# Designing a nanobody against ribonuclease P

Our target is ribonuclease P from Panagrolaimidae, possibly a single domain of it: MSPKAKEHGLRELTVKLEFEKEPKDRVNMETFKSIISAAYIYVFGQIVPSYKIGYFDEQSRKGTVITNAQHLNLLWAALSIYGNHFGQKIAFHYFSIKEE

Our starting nanobody, numbered sequentially along the chain, is: QVQLVESGGGLVQAGGSLRLSCAASGSIPGFRAIGWYRQAPGKQRELVAAILQKGIIVYADSVKGRFTLSRDNAKNTVYLQMNSLKPEDTAVYYCNVRLINSYWGQGTQVTVSS

Nothing here rests on experimental measurement: every structure and every effect on binding is a computational prediction.

## Trial 1: Arg32Asn and Ile56Arg

We begin with Arg32Asn and Ile56Arg, and the predicted verdict is an improved binder. In CDR1, the binder's Arg32 hydrogen-bonds to the target backbone at Leu79, Ser80 and Phe92, while the shorter Asn keeps only the Phe92 link. In CDR2, Arg56 stays against the target's Trp76 and turns a simple contact with Asn73 into a hydrogen bond. That bond may help, but the whole pose shifts too, so we cannot credit either replacement alone. This design becomes the parent, the one we build on.

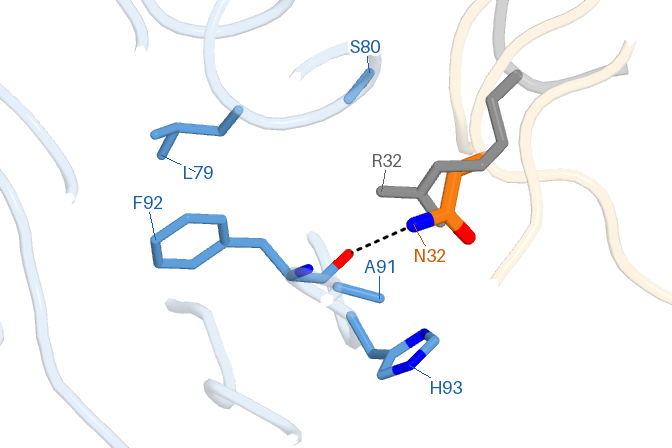
Arg32Asn near the target's Leu79, Ser80 and Phe92, with the old side chain in gray, the new one in orange and target residues in blue. Each close-up shows one of several predicted models, with close polar atoms joined by dashes; the text follows the consensus of the predictions, so the two can differ.

## Trial 2: Leu52Pro, Arg56Tyr and Asn101Ile

As for Leu52Pro, Arg56Tyr and Asn101Ile, the binder ends up binding far worse in the prediction, with no reliable pose. In the parent, Leu52 lies against the target's helix at Trp76, Ala77, Ser80 and Ile81, and Asn101 in CDR3 hydrogen-bonds to the target's Lys89. Proline may distort CDR2, and isoleucine's side chain cannot hydrogen-bond. We keep the parent.

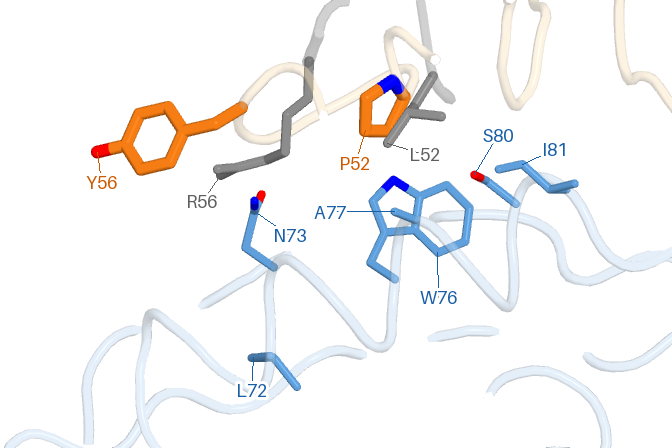
Leu52Pro and Arg56Tyr beside the target's Asn73, Trp76, Ala77 and Ile81.

## Trial 3: Leu52Ile, Arg56Lys and Asn101His

Following Leu52Ile, Arg56Lys and Asn101His, the binder is expected to hold the target much less tightly. These look like gentle changes, yet no convincing complex emerges. Isoleucine branches closer to the backbone than leucine, and lysine keeps arginine's charge without its broad hydrogen-bonding tip, so shape may matter as much as chemical class. None is kept.

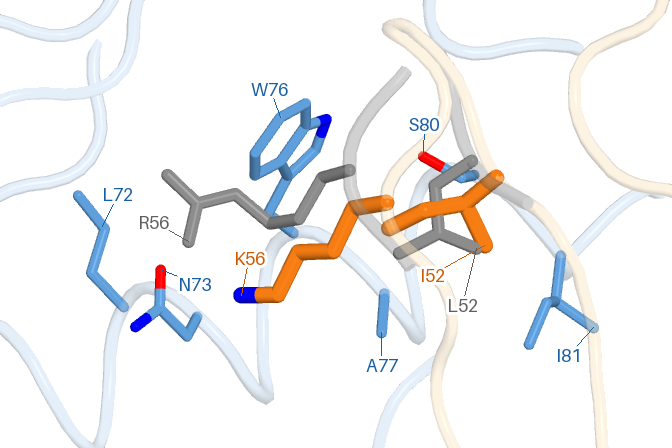
Leu52Ile and Arg56Lys near the target's Asn73, Trp76 and Ser80.

## Trial 4: Arg56Tyr, Arg98Tyr and Asn101Gln

Here is the call for Arg56Tyr, Arg98Tyr and Asn101Gln: predicted binding is sharply down. The parent's Arg98 touches the target's Ile81 and hydrogen-bonds to the backbone of Gly83. All three replacements alter hydrogen-bonding side chains, and stiff rings may suit these sites poorly, but the pose is too uncertain to tell. The parent stays.

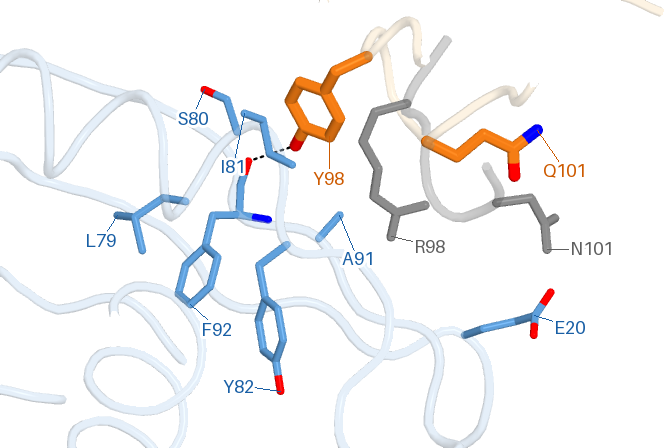
Arg98Tyr and Asn101Gln with the target's Glu20, Ile81 and Tyr82.

## Trial 5: Lys54Val, Arg56Ile and Arg98Val

When you put in Lys54Val, Arg56Ile and Arg98Val, predicted affinity falls steeply, and the binder finds no dependable placement. The parent's Lys54 stretches along the target's Trp76 and Phe95. Short, branched hydrocarbons probably lack that reach, and they cannot supply the side-chain hydrogen bonds of Arg56 and Arg98. We discard them.

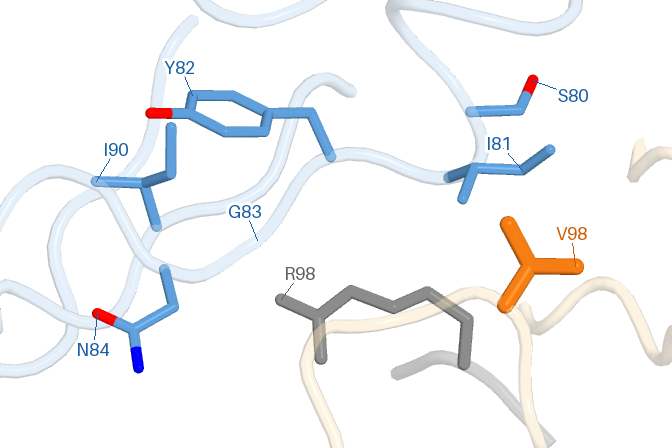
Arg98Val, laid onto the parent's pose, near the target's Ile81 and Gly83.

## Trial 6: Asn32Arg, Ile57Thr and Ile100Ser

Our note on Asn32Arg, Ile57Thr and Ile100Ser is that they make the binder bind far better in the model. The restored Arg32 reaches the target backbone at Ser80 as well as Phe92. Thr57 hydrogen-bonds through its backbone to the target's Asn73, where isoleucine had no steady contact. Ser100 only grazes the target's Lys89, giving up isoleucine's contacts with Glu20, Ile90 and Ala91.

The pose also shifts, bringing the binder's Ala33 against the target's Ile81, and its framework Leu47 against Val43 and Phe44. The gain may come from this overall seating. All three replacements enter the new parent.

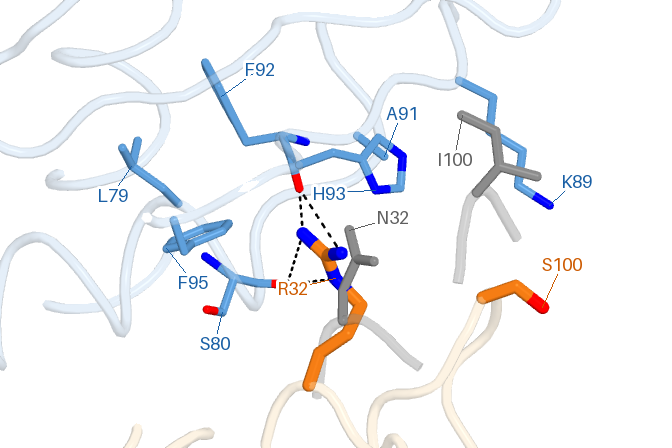
Asn32Arg and Ile100Ser near the target's Ser80, Lys89 and Phe92.

## Trial 7: Leu52Val, Lys54Tyr and Arg56Trp

For Leu52Val, Lys54Tyr and Arg56Trp, the predicted verdict is an impaired binder. All three stay on the target's Trp76, with Val52 adding the target's Ser80, Tyr54 adding Tyr94, and Trp56 adding Leu72 and Ile97. But Arg56's hydrogen bond to Asn73 goes, and the binder's Leu47 leaves Val43 and Ile81. A bulkier CDR2 may gain surface at the framework's expense. We keep the parent.

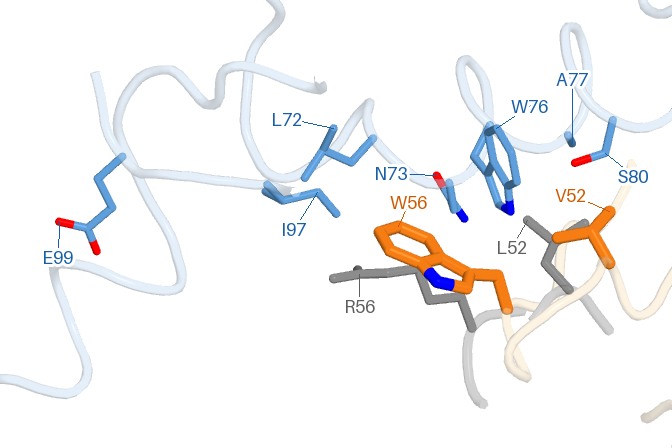
Arg56Trp and Leu52Val around the target's Leu72, Asn73, Trp76 and Ile97.

## Trial 8: Pro29Asp and Arg56Pro

With Pro29Asp and Arg56Pro, the binder ends up with worse predicted binding. Position 29 has no steady target contact either way. Pro56 touches the target's Asn73 without arginine's hydrogen bond, and the binder's side chains at 52, 54 and 56 all come away from Trp76. New hydrogen bonds to and from backbone atoms elsewhere apparently do not compensate, though losing Pro29 could also matter by loosening CDR1. The pair is dropped.

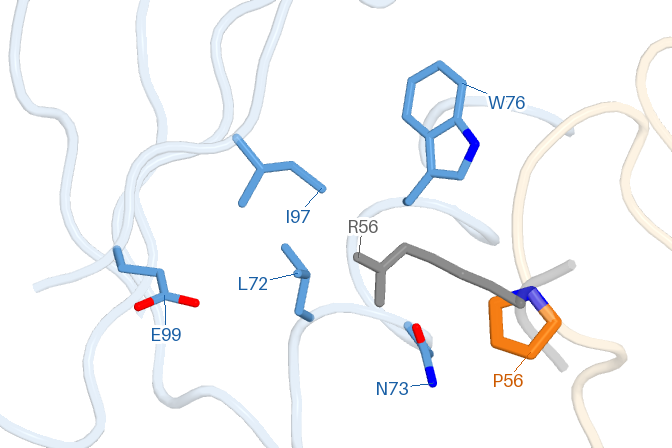
Arg56Pro beside the target's Asn73 and Trp76.

## Trial 9: Ala33Asn and Ser102Asp

Following Ala33Asn and Ser102Asp, modelled binding is much weaker, with no trustworthy pose. The parent's Ala33 rests against the target's Ile81, while Ser102 has no steady partner. A larger, polar asparagine may fit badly against that hydrophobic side chain, although the pair does not isolate it. The parent stands.

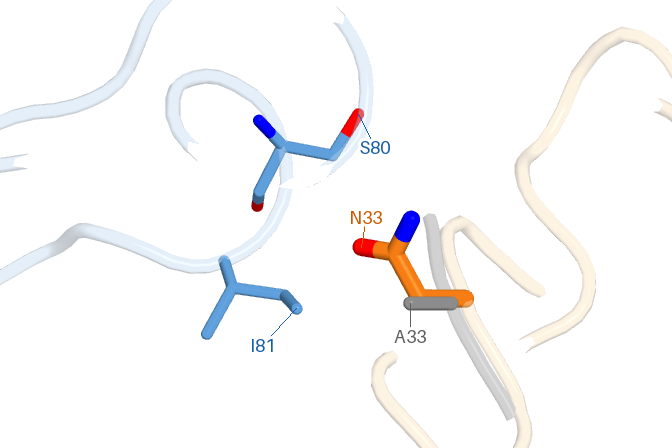
Ala33Asn, laid onto the parent's pose, beside the target's Ser80 and Ile81.

## Trial 10: Val58Gly, Tyr59Ser and Arg98His

The call for Val58Gly, Tyr59Ser and Arg98His is that predicted binding is far down, and the complex is left undefined. The parent's Val58 covers the target's Phe44, Asn73, Leu74 and Ala77, and glycine has no side chain to fill that space. Tyr59 only brushes the target's Leu74, and histidine may fall short of Arg98's hydrogen bond to the Ile81 backbone. Nothing carries forward.

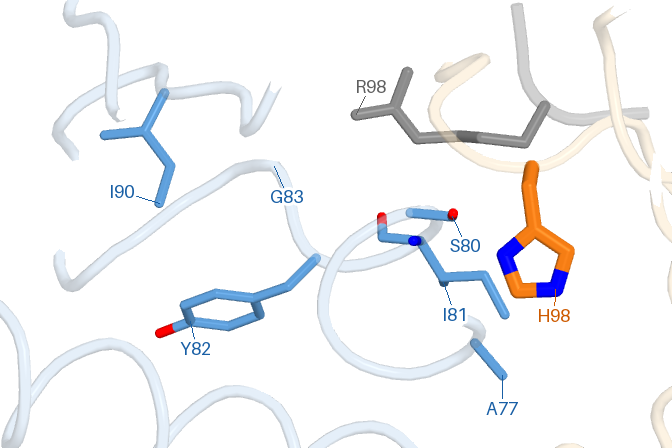
Arg98His, laid onto the parent's pose, near the target's Ser80, Ile81 and Tyr82.

## Trial 11: Gly30Asn, Arg56Pro and Arg98Gln

When we introduce Gly30Asn, Arg56Pro and Arg98Gln, predicted affinity rises. Gln98 keeps arginine's contact with the target's Ile81 but hydrogen-bonds to Tyr42 instead of the Ile81 backbone. Position 30 still has no steady contact, and Pro56 just skims the target's Asn73. The pose shifts, and the binder's Arg32 moves to the target backbone at Tyr82 and Ile90.

Notice that Arg56Pro also appears in trial 8, so its effect seems to depend on its companions, and Arg56's hydrogen bond is evidently dispensable. This is our new parent.

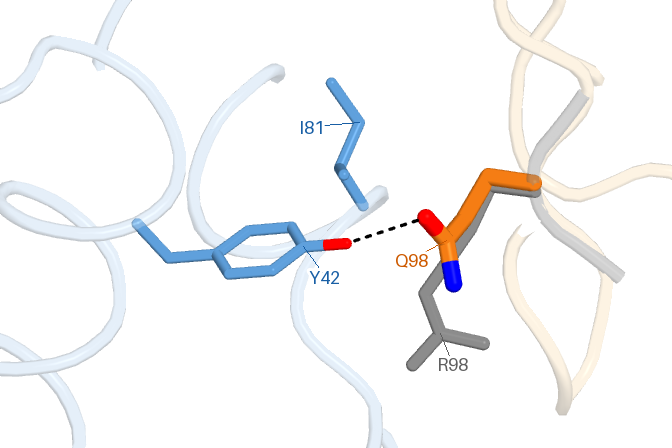
Arg98Gln with the target's Tyr42 and Ile81, the old binder laid onto the new pose.

## Trial 12: Pro56Ile, Ser100Glu and Ser102Asp

We note that Pro56Ile, Ser100Glu and Ser102Asp make predicted binding far worse. Ile56 is as marginal on the target's Asn73 as proline, and Asp102 keeps the hydrogen bond that Ser102 now makes to the target's Tyr42. Glu100 loses serine's faint touch on Lys89, and its charge may be unwelcome near the target's Glu20. The binder's Lys54 also loses a backbone hydrogen bond to Trp76. We stay with the parent.

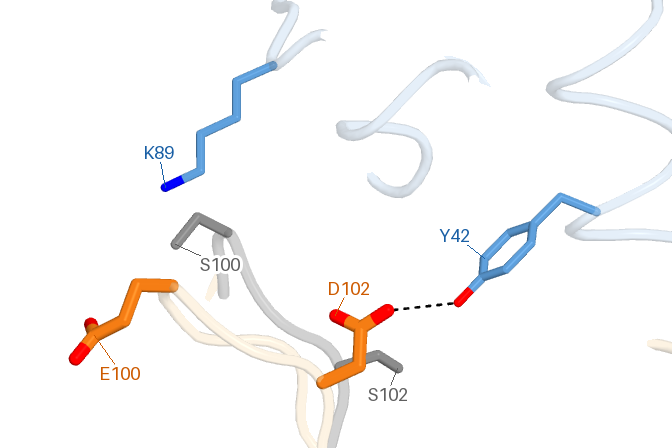
Ser102Asp and Ser100Glu near the target's Tyr42 and Lys89.

## Trial 13: Asn96Ala, Ser100Tyr and Ser102Asp

Next come Asn96Ala, Ser100Tyr and Ser102Asp, and the computed verdict is an improved binder. Where serine only grazes the target, Tyr100 lies against its Glu20 and Lys89, hydrogen-bonding to Glu20 and, through its own backbone, to Lys89. A ring tipped with a hydroxyl suits these long, charged side chains.

Position 96 has no steady contact before or after, Asp102 retains the Tyr42 bond, and the binder's Arg32 moves to the target backbone at Ser80 and Ile81. Tyrosine is the likeliest contributor, though it is not tested alone. All three join the parent.

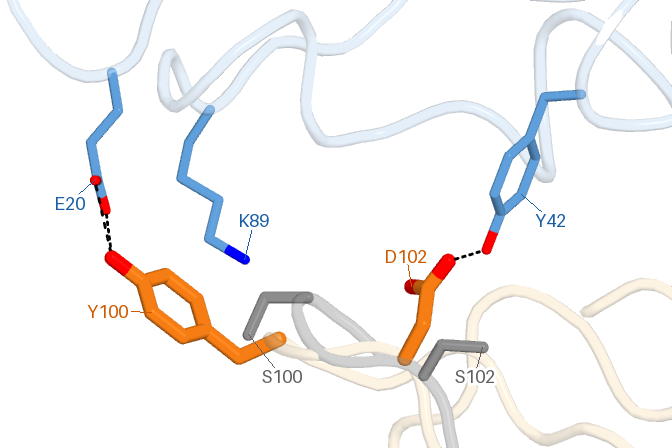
Ser100Tyr and Ser102Asp with the target's Glu20, Tyr42 and Lys89.

## Trial 14: Arg32Tyr and Asp102Trp

As for Arg32Tyr and Asp102Trp, the binder ends up far weaker in the prediction, without a credible pose. Tyrosine probably cannot mimic arginine's flexible reach to the target backbone, and tryptophan puts a large ring where a small polar group meets the target's Tyr42. Neither is kept.

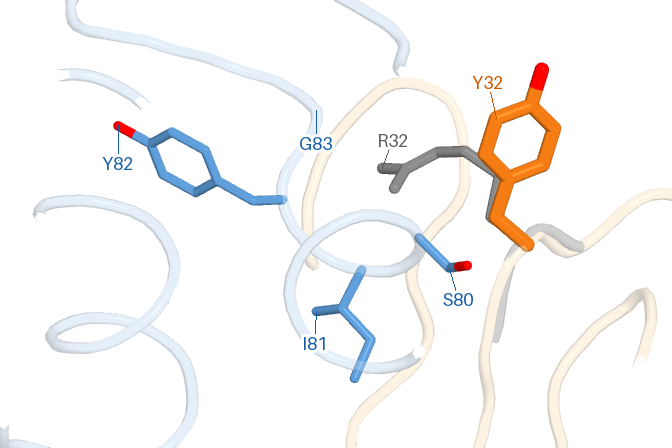
Arg32Tyr, laid onto the parent's pose, near the target's Ser80 and Ile81.

## Trial 15: Leu52Met and Tyr100Gly

Following Leu52Met and Tyr100Gly, the binder is predicted to grip much less tightly. Met52 keeps leucine's contact with the target's Ala77 and adds Ile81. Gly100 retains the backbone hydrogen bond to Lys89 but loses everything the tyrosine side chain does at Glu20 and Lys89, which is the more visible explanation. The parent remains.

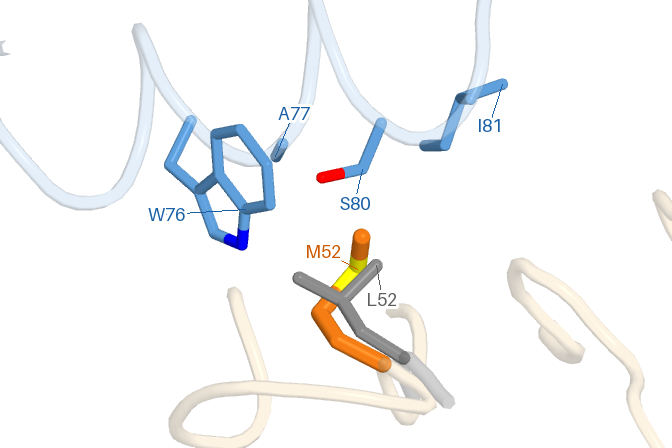
Leu52Met beside the target's Trp76, Ala77 and Ile81.

## Trial 16: Leu52Pro and Tyr100Ile

For Leu52Pro and Tyr100Ile, the call is that computed binding is steeply down, with no settled pose. Isoleucine, the starting residue at 100, has no hydroxyl to offer the target's Glu20, and proline may again disturb CDR2 where Leu52 meets Ala77. We reject the pair.

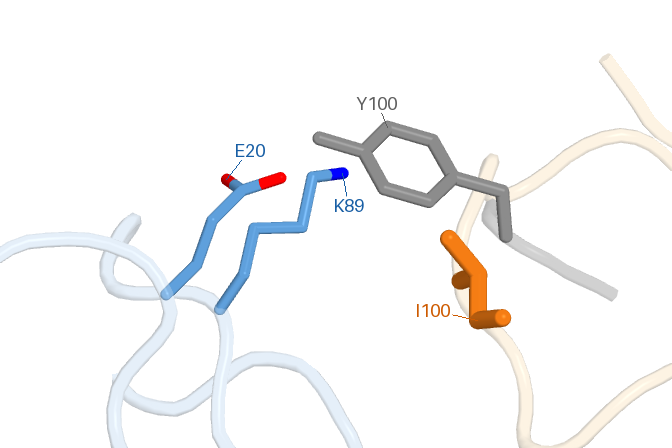
Tyr100Ile beside the target's Glu20 and Lys89.

## Trial 17: Ala33Thr and Asp102Ser

When you put in Ala33Thr and Asp102Ser, expected affinity drops heavily, and the placement becomes unreliable. Serine at 102 already bonds to the target's Tyr42 in an earlier parent, so suspicion falls on Thr33, whose branched side chain may crowd the target's Ile81. The parent is unchanged.

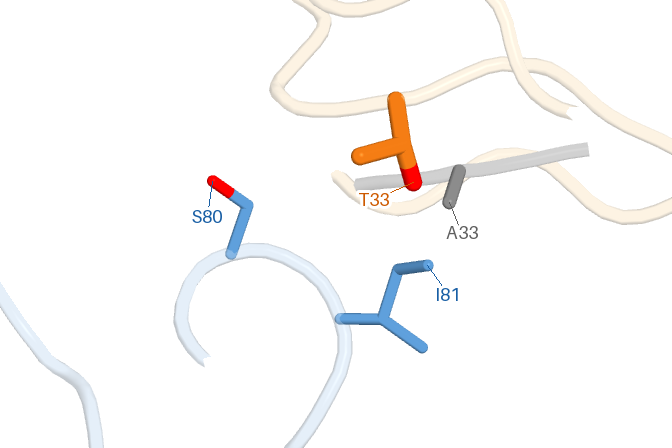
Ala33Thr next to the target's Ser80 and Ile81.

## Trial 18: Arg32Tyr, Val58Tyr and Tyr59Leu

Our note on Arg32Tyr, Val58Tyr and Tyr59Leu reads: far worse predicted binding, and no clear complex. Arg32's hydrogen bonds are again at stake, and tyrosine may be too large for Val58's place against the target's Asn73 and Ala77. Tyr59's slight contact with Leu74 explains little. We keep the parent.

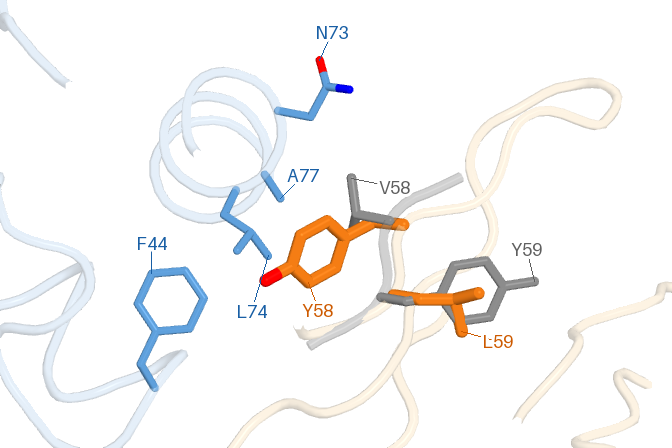
Val58Tyr and Tyr59Leu, laid onto the parent's pose, near the target's Phe44, Asn73, Leu74 and Ala77.

## What this target wants

The best design comes from trial 13, with a confidently modelled interface and far better predicted binding than the start. It carries Gly30Asn, Ile56Pro, Ile57Thr, Asn96Ala, Arg98Gln, Ile100Tyr and Ser102Asp.

Its sequence is: QVQLVESGGGLVQAGGSLRLSCAASGSIPNFRAIGWYRQAPGKQRELVAAILQKGPTVYADSVKGRFTLSRDNAKNTVYLQMNSLKPEDTAVYYCAVQLYNDYWGQGTQVTVSS

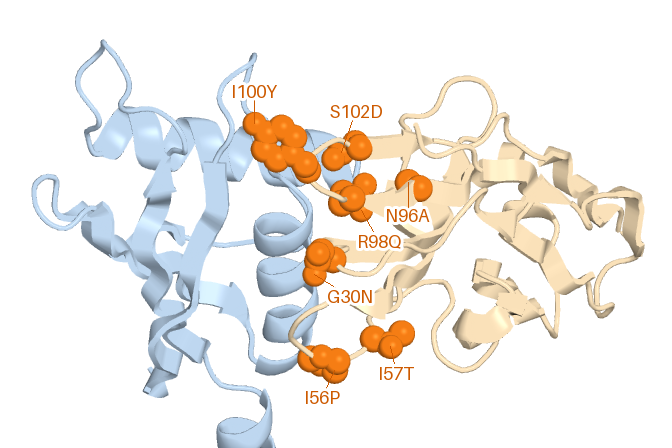
The whole final complex, with the target in pale blue, the binder in pale orange and side chains that differ from the start as orange spheres.

Along the target's helix from Asn73 to Ile81, the predictions favor modest nonpolar side chains on the binder: Ala33 against Ile81, and Leu52 and Val58 against Ala77. Position 56 is more context-dependent, accepting arginine or proline beside Asn73. The binder's framework contributes too, with Leu47 on the target's Val43 and Phe44, Arg45 bonding backbone to backbone with Gly45, and Asp61 bonding to His71.

Around that core, they favor well-placed polar groups: the binder's Arg32 reaching the target backbone, Gln98 beside Ile81, Tyr100 spanning Glu20 and Lys89, Asn101 bonding to Lys89, and a small polar residue at 102 for Tyr42.

Since the replacements always come in groups, the cautions are inferences. The predictions argue against enlarging Ala33, replacing Leu52 or Val58, putting tyrosine at 32, placing an acid at 100, or loading CDR2 with aromatic rings just to touch more of the target.